# Recognizing a DUF4926 domain with a helical minibinder

A phenylalanine stands out from a strand of the target, a DUF4926 domain-containing protein from the Terrabacteria group. The site around it also includes a tryptophan, a histidine and glutamates in both strand and loop. The binder is a helical protein of 63 residues.

Target sequence: MSDPELFDVIELLTDVPEQNLRAGTQGTIVHQYSDEIFEIEFTNTEGETLALCALPFRQFIVVWQSEYQRWVPVVEQLVQIVARLPEKAGTEVLDFARFISVRTEHRHPTRVERVAA

Starting binder: MPIYEQMREAFNAAREALRSGADPEAIMARLETAREEMSPSMSPPEDRFFQRKLMQVQRIIDQ

In silico complex, binder last:
Amino acid sequence: MSDPELFDVIELLTDVPEQNLRAGTQGTIVHQYSDEIFEIEFTNTEGETLALCALPFRQFIVVWQSEYQRWVPVVEQLVQIVARLPEKAGTEVLDFARFISVRTEHRHPTRVERVAA
Amino acid sequence: MPIYEQMREAFNAAREALRSGADPEAIMARLETAREEMSPSMSPPEDRFFQRKLMQVQRIIDQ
């Protein structure tokens, strides 16, 4: 779906303890070593480099695409996440999506309506 | 050296100059000069990344 490309922004799915990086941390692809391995730059809020890590694509998802200068839509981010999950965990995500879908169907767009998750 | 590393060095120098109180307009002019010097070797993705980093520096200046 969204193949990682140079200067895309990615988000970690797993911790990188050797670099003191936690899942959910965002970085930028700055080099590609192979079809599988990418070099990711992580910065502070001022843009100063904190770490440069060679990581396999399975450990992250693309959240912003440099080529199109756009954020990756929720549905495409979800596809990337589920693709990295074991089948059982992927089924749990699907079950939660079904739950949300049913709840949303019983609501109308009004001033008192609420949407969970 | 690779364009990404040249960019990183230029922006590190710019951020250090800001911390040292250098004139923000002079800092931006130096970054544009660096961009022009790198331009013959830059791909479109690299140029877009340079612009992204320029905007980050500009936001720091504007704060």

All structures and binding outcomes here are computed, and none has been tested by experiment.

Initially, the binder's third helix lies against that phenylalanine, target Phe7. Its first helix reaches from target Val30 and Glu41 to the acidic loop bearing target Glu46 and Glu48.

## 1. M1F

M1F replaces binder Met1, a loop residue with no lasting target contact. Relative to the running best, here the starting design, it is predicted to bind about the same. The new ring rests against target His31 and Glu39, apparently to little net effect, and Met1 stays.

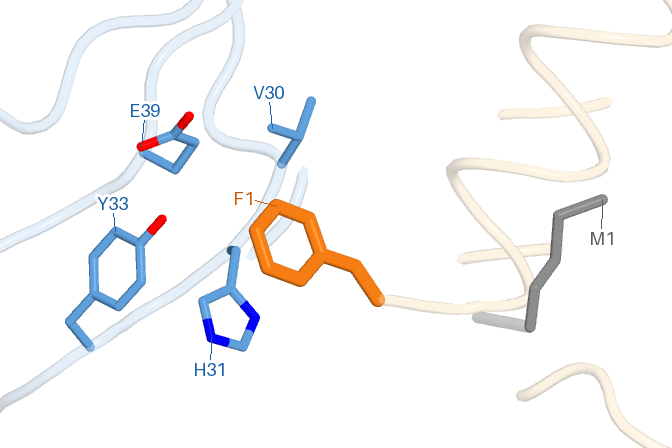
M1F near target His31 and Glu39, with the old binder laid onto the new pose (old side chain gray, new orange, target residues blue). Dashes in these pictures mark polar contacts in a single prediction; the text counts only contacts that most of the models share.

## 2. Y4F and E46I

Y4F removes the hydroxyl from binder Tyr4, a first-helix residue that touches target Val30, Glu41 and Leu52 and hydrogen-bonds to Glu41. E46I replaces binder Glu46, which meets target Phe7 from the third helix. Predicted affinity is greatly diminished versus the running best. The binder cannot be placed reliably. Losing the hydrogen bond may contribute, but the edits are not separated, and both are dropped.

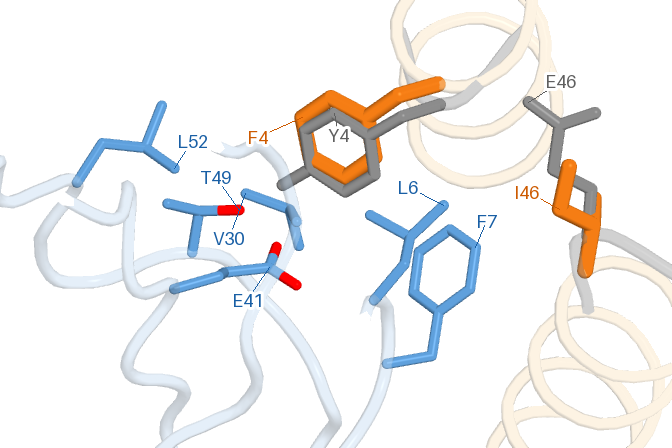
Y4F and E46I with target Phe7, Val30, Glu41 and Leu52.

## 3. I60L

I60L alters binder Ile60, which leans on target Glu46 from the third helix. Owing to this edit, the modelled complex strengthens. Leucine keeps the same partner, and branching farther from the backbone may suit both the helix and the glutamate's methylene groups. I60L is carried forward.

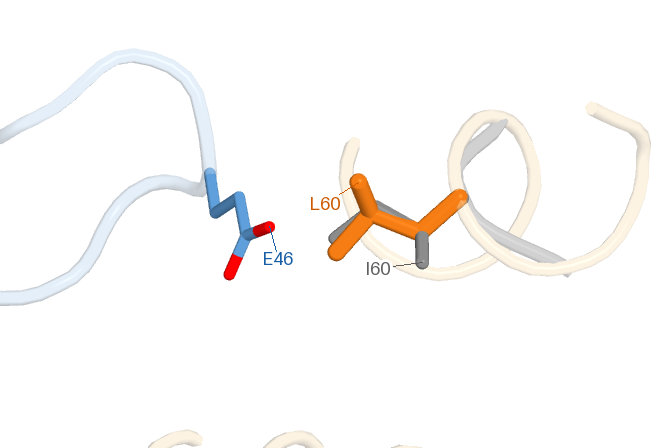
I60L beside target Glu46.

## 4. M1F and E46D

M1F again replaces the unengaged binder Met1, while E46D shortens the binder glutamate touching target Phe7. Relative to the running best, this design is predicted to bind far worse, and it is discarded. No dependable arrangement emerges. Because M1F alone changes little in the starting design, suspicion falls on aspartate, which offers the target's ring less nonpolar surface.

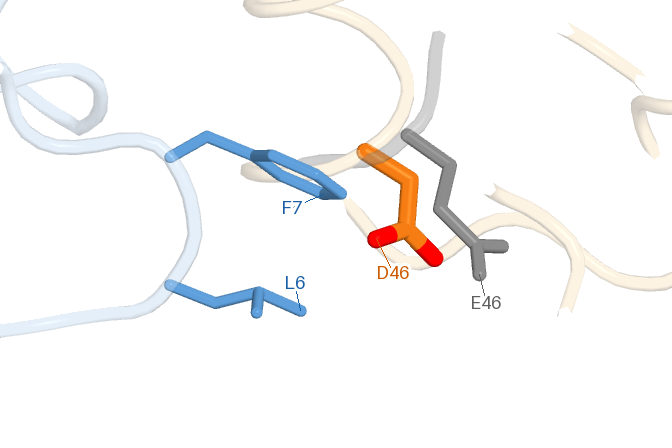
E46D beside target Leu6 and Phe7.

## 5. N12M

N12M replaces binder Asn12, a first-helix residue that only grazes target Glu48. Computed affinity drops sharply versus the running best. Methionine finds no steady partner, and the contacts do not explain so large a loss. Asn12 stays.

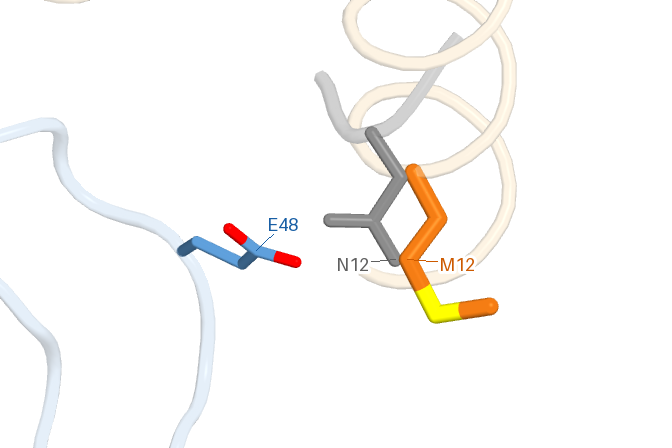
N12M near target Glu48.

## 6. E46H

E46H puts histidine in place of the binder glutamate lying against target Phe7. With this edit, the predicted complex strengthens. Histidine still meets Phe7, although binder Tyr4 loses touch with target Leu52. A small, polar, largely uncharged ring may suit an aromatic neighbour on an acidic surface better than a carboxylate does. E46H joins I60L in the running best.

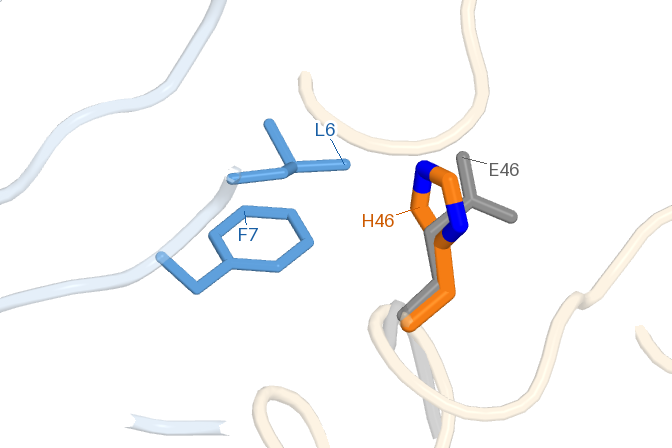
E46H beside target Leu6 and Phe7.

## 7. R15K and L60E

R15K changes binder Arg15, which lies along target Glu46 and Glu48 from the first helix. L60E changes binder Leu60, also against target Glu46. Relative to the running best, the pair is expected to bind far worse. The binder's placement becomes uncertain. Repulsion between glutamates and loss of arginine's flat guanidinium group are both plausible causes, and neither edit is kept.

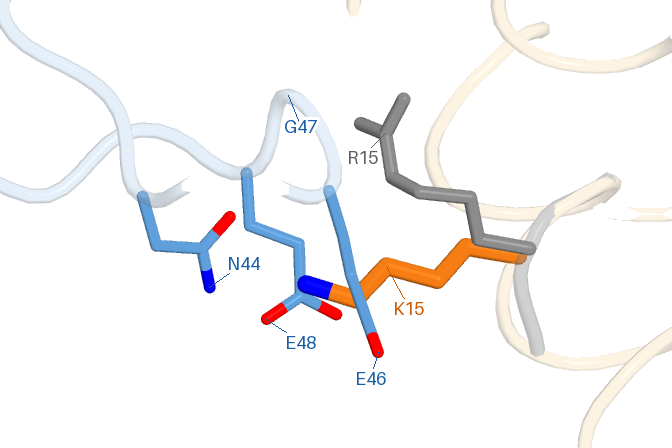
R15K near target Glu46, Gly47 and Glu48, with the variant laid onto the earlier design's pose.

## 8. Y4R

Y4R replaces the binder tyrosine that touches target Val30 and hydrogen-bonds to target Glu41. Predicted affinity falls far below that of the running best, so Tyr4 remains. No trustworthy binding geometry results. Arginine could in principle pair with the glutamate, but its flexible chain probably cannot reproduce the fit of a rigid ring tipped with a hydroxyl.

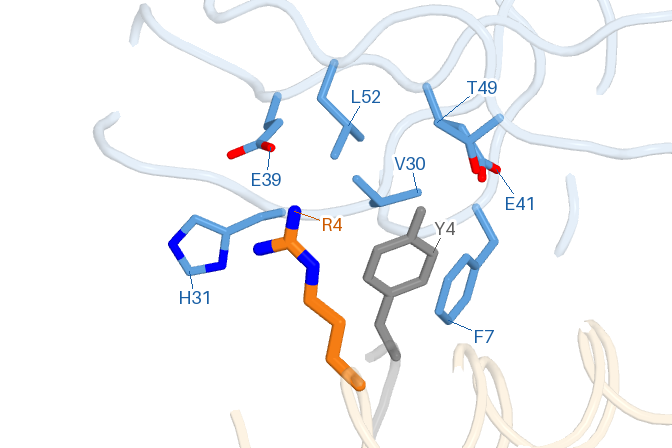
Y4R near target Val30, Glu41 and Leu52, with the variant laid onto the earlier design's pose.

## 9. R8S and P45V

R8S shortens binder Arg8, which brushes target Glu41, Thr49 and Leu52 from the first helix. P45V replaces binder Pro45, a third-helix neighbour of target Phe7. Owing to these edits, the modelled complex weakens greatly, and both are dropped. Serine has no steady contact, while valine still meets Phe7. Binder Lys53 gains a salt bridge to target Glu41, and binder Arg52 leaves target Trp64. Lost positive charge or altered backbone geometry could be responsible.

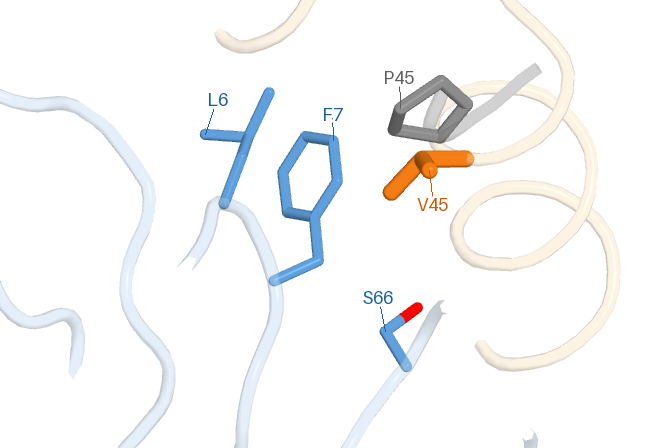
P45V with target Leu6, Phe7 and Ser66.

## 10. R15K

R15K alone now replaces the binder arginine resting on target Glu46 and Glu48. Relative to the running best, it is predicted to bind far worse. Lysine hydrogen-bonds to the backbone of target Glu46, but binder Leu60 loses that residue. Binder Tyr4 also loses its packing against target Glu41, and binder Arg52 its bond to the target Phe7 backbone. Arg15 stays, since the variant trails; its broad tip may help seat the whole binder.

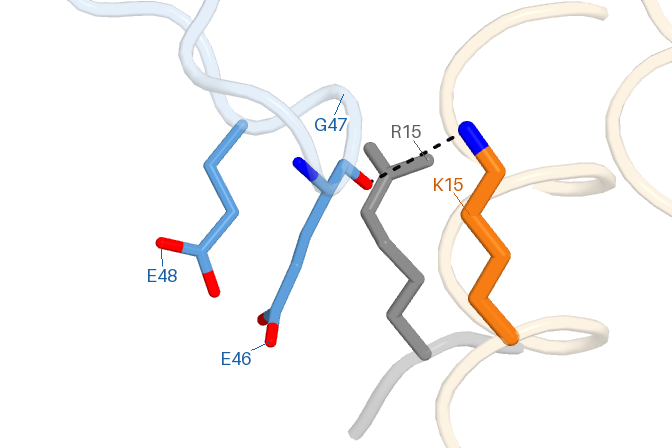
R15K beside target Glu46, Gly47 and Glu48.

## 11. Y4H

Y4H puts a smaller ring where binder Tyr4 meets target Val30 and Glu41. Computed affinity is much diminished versus the running best. Histidine touches target Phe7 and Val30 but makes no hydrogen bond to Glu41, which pairs with binder Arg8 instead. The ring is probably too short to do tyrosine's job, and the edit is dropped.

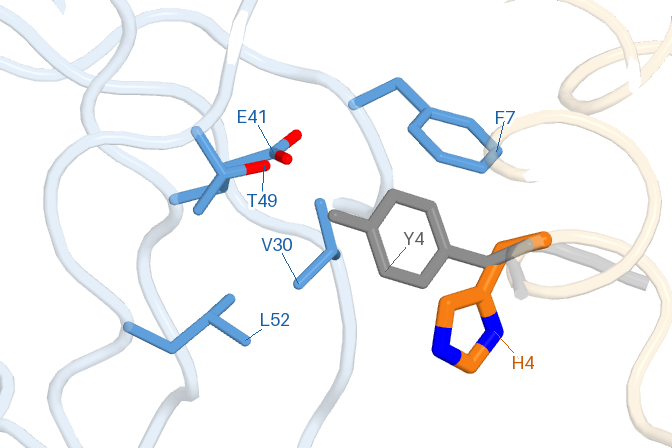
Y4H with target Phe7, Val30 and Glu41.

## 12. P2R and P44A

P2R and P44A replace binder prolines in the opening loop and third helix, neither in steady contact with the target. With these edits, the predicted complex strengthens. Arg2 lies against target His31, hydrogen-bonds to it and forms a salt bridge with target Glu39, while binder Tyr4 regains target Leu52. Ala44 remains unengaged. The arginine offers a likely explanation, though its effect is not isolated. Both edits are carried forward.

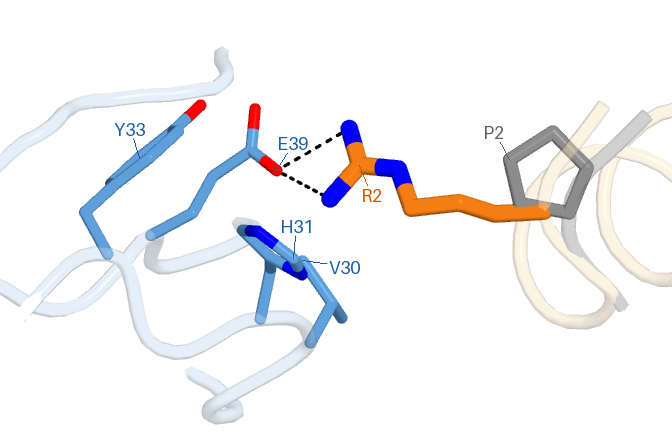
P2R with target His31, Tyr33 and Glu39.

## 13. Y4L

Y4L replaces binder Tyr4, which again spans target Val30, Glu41 and Leu52. Relative to the running best, it is expected to bind far worse. Leucine touches target Phe7 and Val30 but cannot hydrogen-bond to Glu41, and binder Arg2 loses its hold on target His31 and Glu39. Hydrophobic bulk alone seems insufficient, and tyrosine stays.

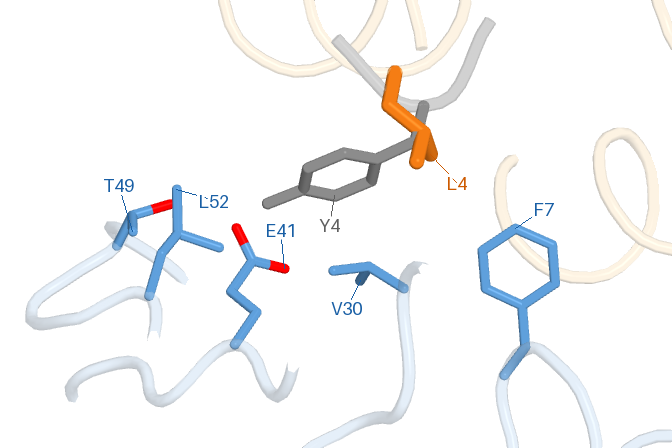
Y4L with target Phe7, Val30, Glu41 and Leu52.

## 14. N12R and R52L

N12R changes the binder asparagine skimming target Glu48. R52L replaces binder Arg52, a third-helix residue that rests on target Trp64 and hydrogen-bonds to target Thr28 and the Phe7 backbone. Predicted affinity is diminished versus the running best. Leucine keeps Trp64 but forfeits the hydrogen bonds, and Arg12 finds no lasting partner. Binder Arg15 and Arg19 also lose contacts with target Glu46. Either edit could contribute, and neither is kept.

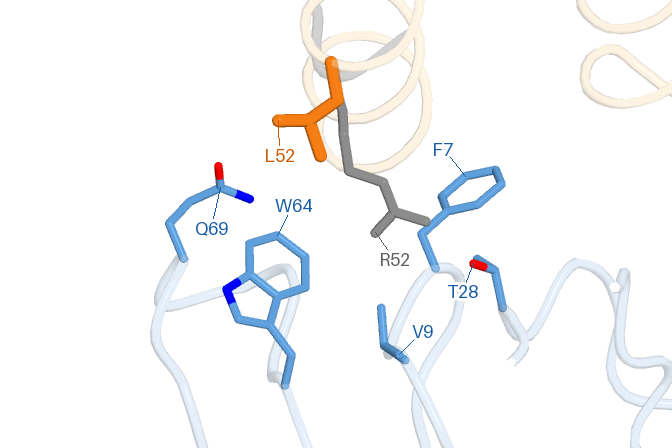
R52L with target Phe7, Thr28 and Trp64.

## 15. R15T and L60Y

R15T shortens the binder arginine against target Glu46 and Glu48, while L60Y enlarges the binder leucine against target Glu46. Owing to the pair, the modelled complex weakens severely. Neither new residue holds a contact, the binder shifts, and its Arg2 parts from target His31 and Glu39. Releasing the acidic loop probably unsettles the wider interface. The running best is unchanged.

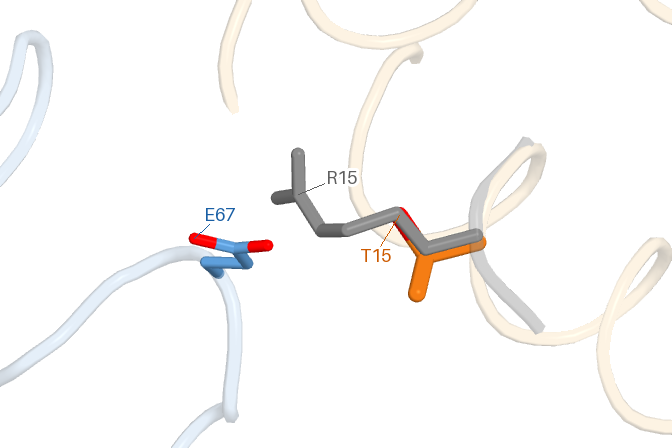
R15T with target Glu67, the old binder laid onto the new pose.

## 16. H46F

H46F replaces the binder histidine touching target Phe7. Relative to the running best, it is predicted to bind far worse. Phenylalanine still meets Phe7, but binder Arg52 loses its bond to that residue's backbone, and binder Arg19 its salt bridge to target Glu46. The larger, nonpolar ring may push these polar groups out of alignment. His46 stays.

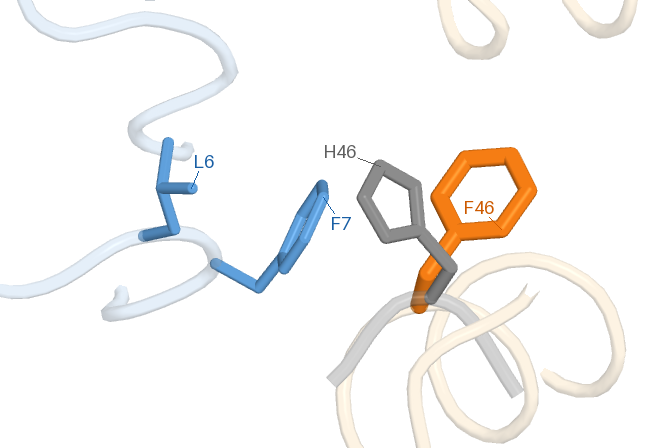
H46F beside target Leu6 and Phe7.

## What the target asks of a binder

The best design overall carries P2R, P44A, E46H and I60L. It is predicted to bind far better than the start, with a confidently modelled interface.

Final binder: MRIYEQMREAFNAAREALRSGADPEAIMARLETAREEMSPSMSAPHDRFFQRKLMQVQRLIDQ

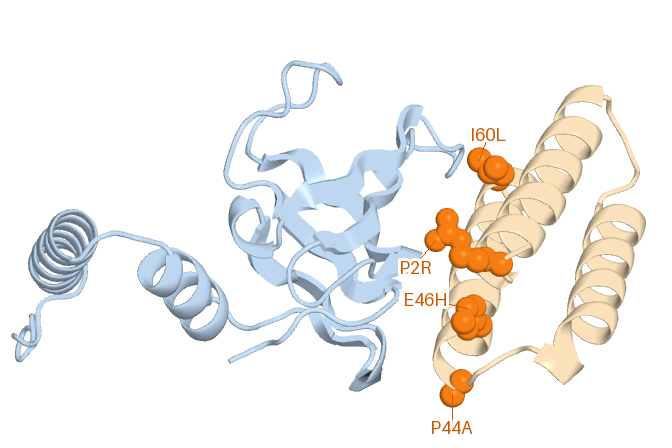
The final complex, with the target pale blue, the binder pale orange and side chains that differ from the start as orange spheres.

Around target Phe7, the predictions favor a cluster of binder Pro45, His46 and Phe49, with histidine preferred to glutamate or phenylalanine at position 46. Binder Arg52 adds hydrogen bonds while resting on target Trp64, and binder Arg48 engages target Ser66 and Gln69.

Along the strands, they favor binder Tyr4, which combines a ring for target Val30 and Leu52 with a hydroxyl for Glu41. Binder Arg2, introduced together with Ala44, extends the interface to target His31 and Glu39. At the target's acidic loop, the favored design presents basic Arg15, Arg19 and Lys53 alongside nonpolar Leu60.

The predictions argue against arginine, histidine or leucine at binder position 4, methionine at 12, lysine at 15 and phenylalanine at 46. Evidence against changing binder Arg8, Pro45 or Arg52, or placing glutamate or tyrosine at 60, comes only from paired edits. On this surface, preserving charge or aromatic character appears insufficient without the matching shape and reach.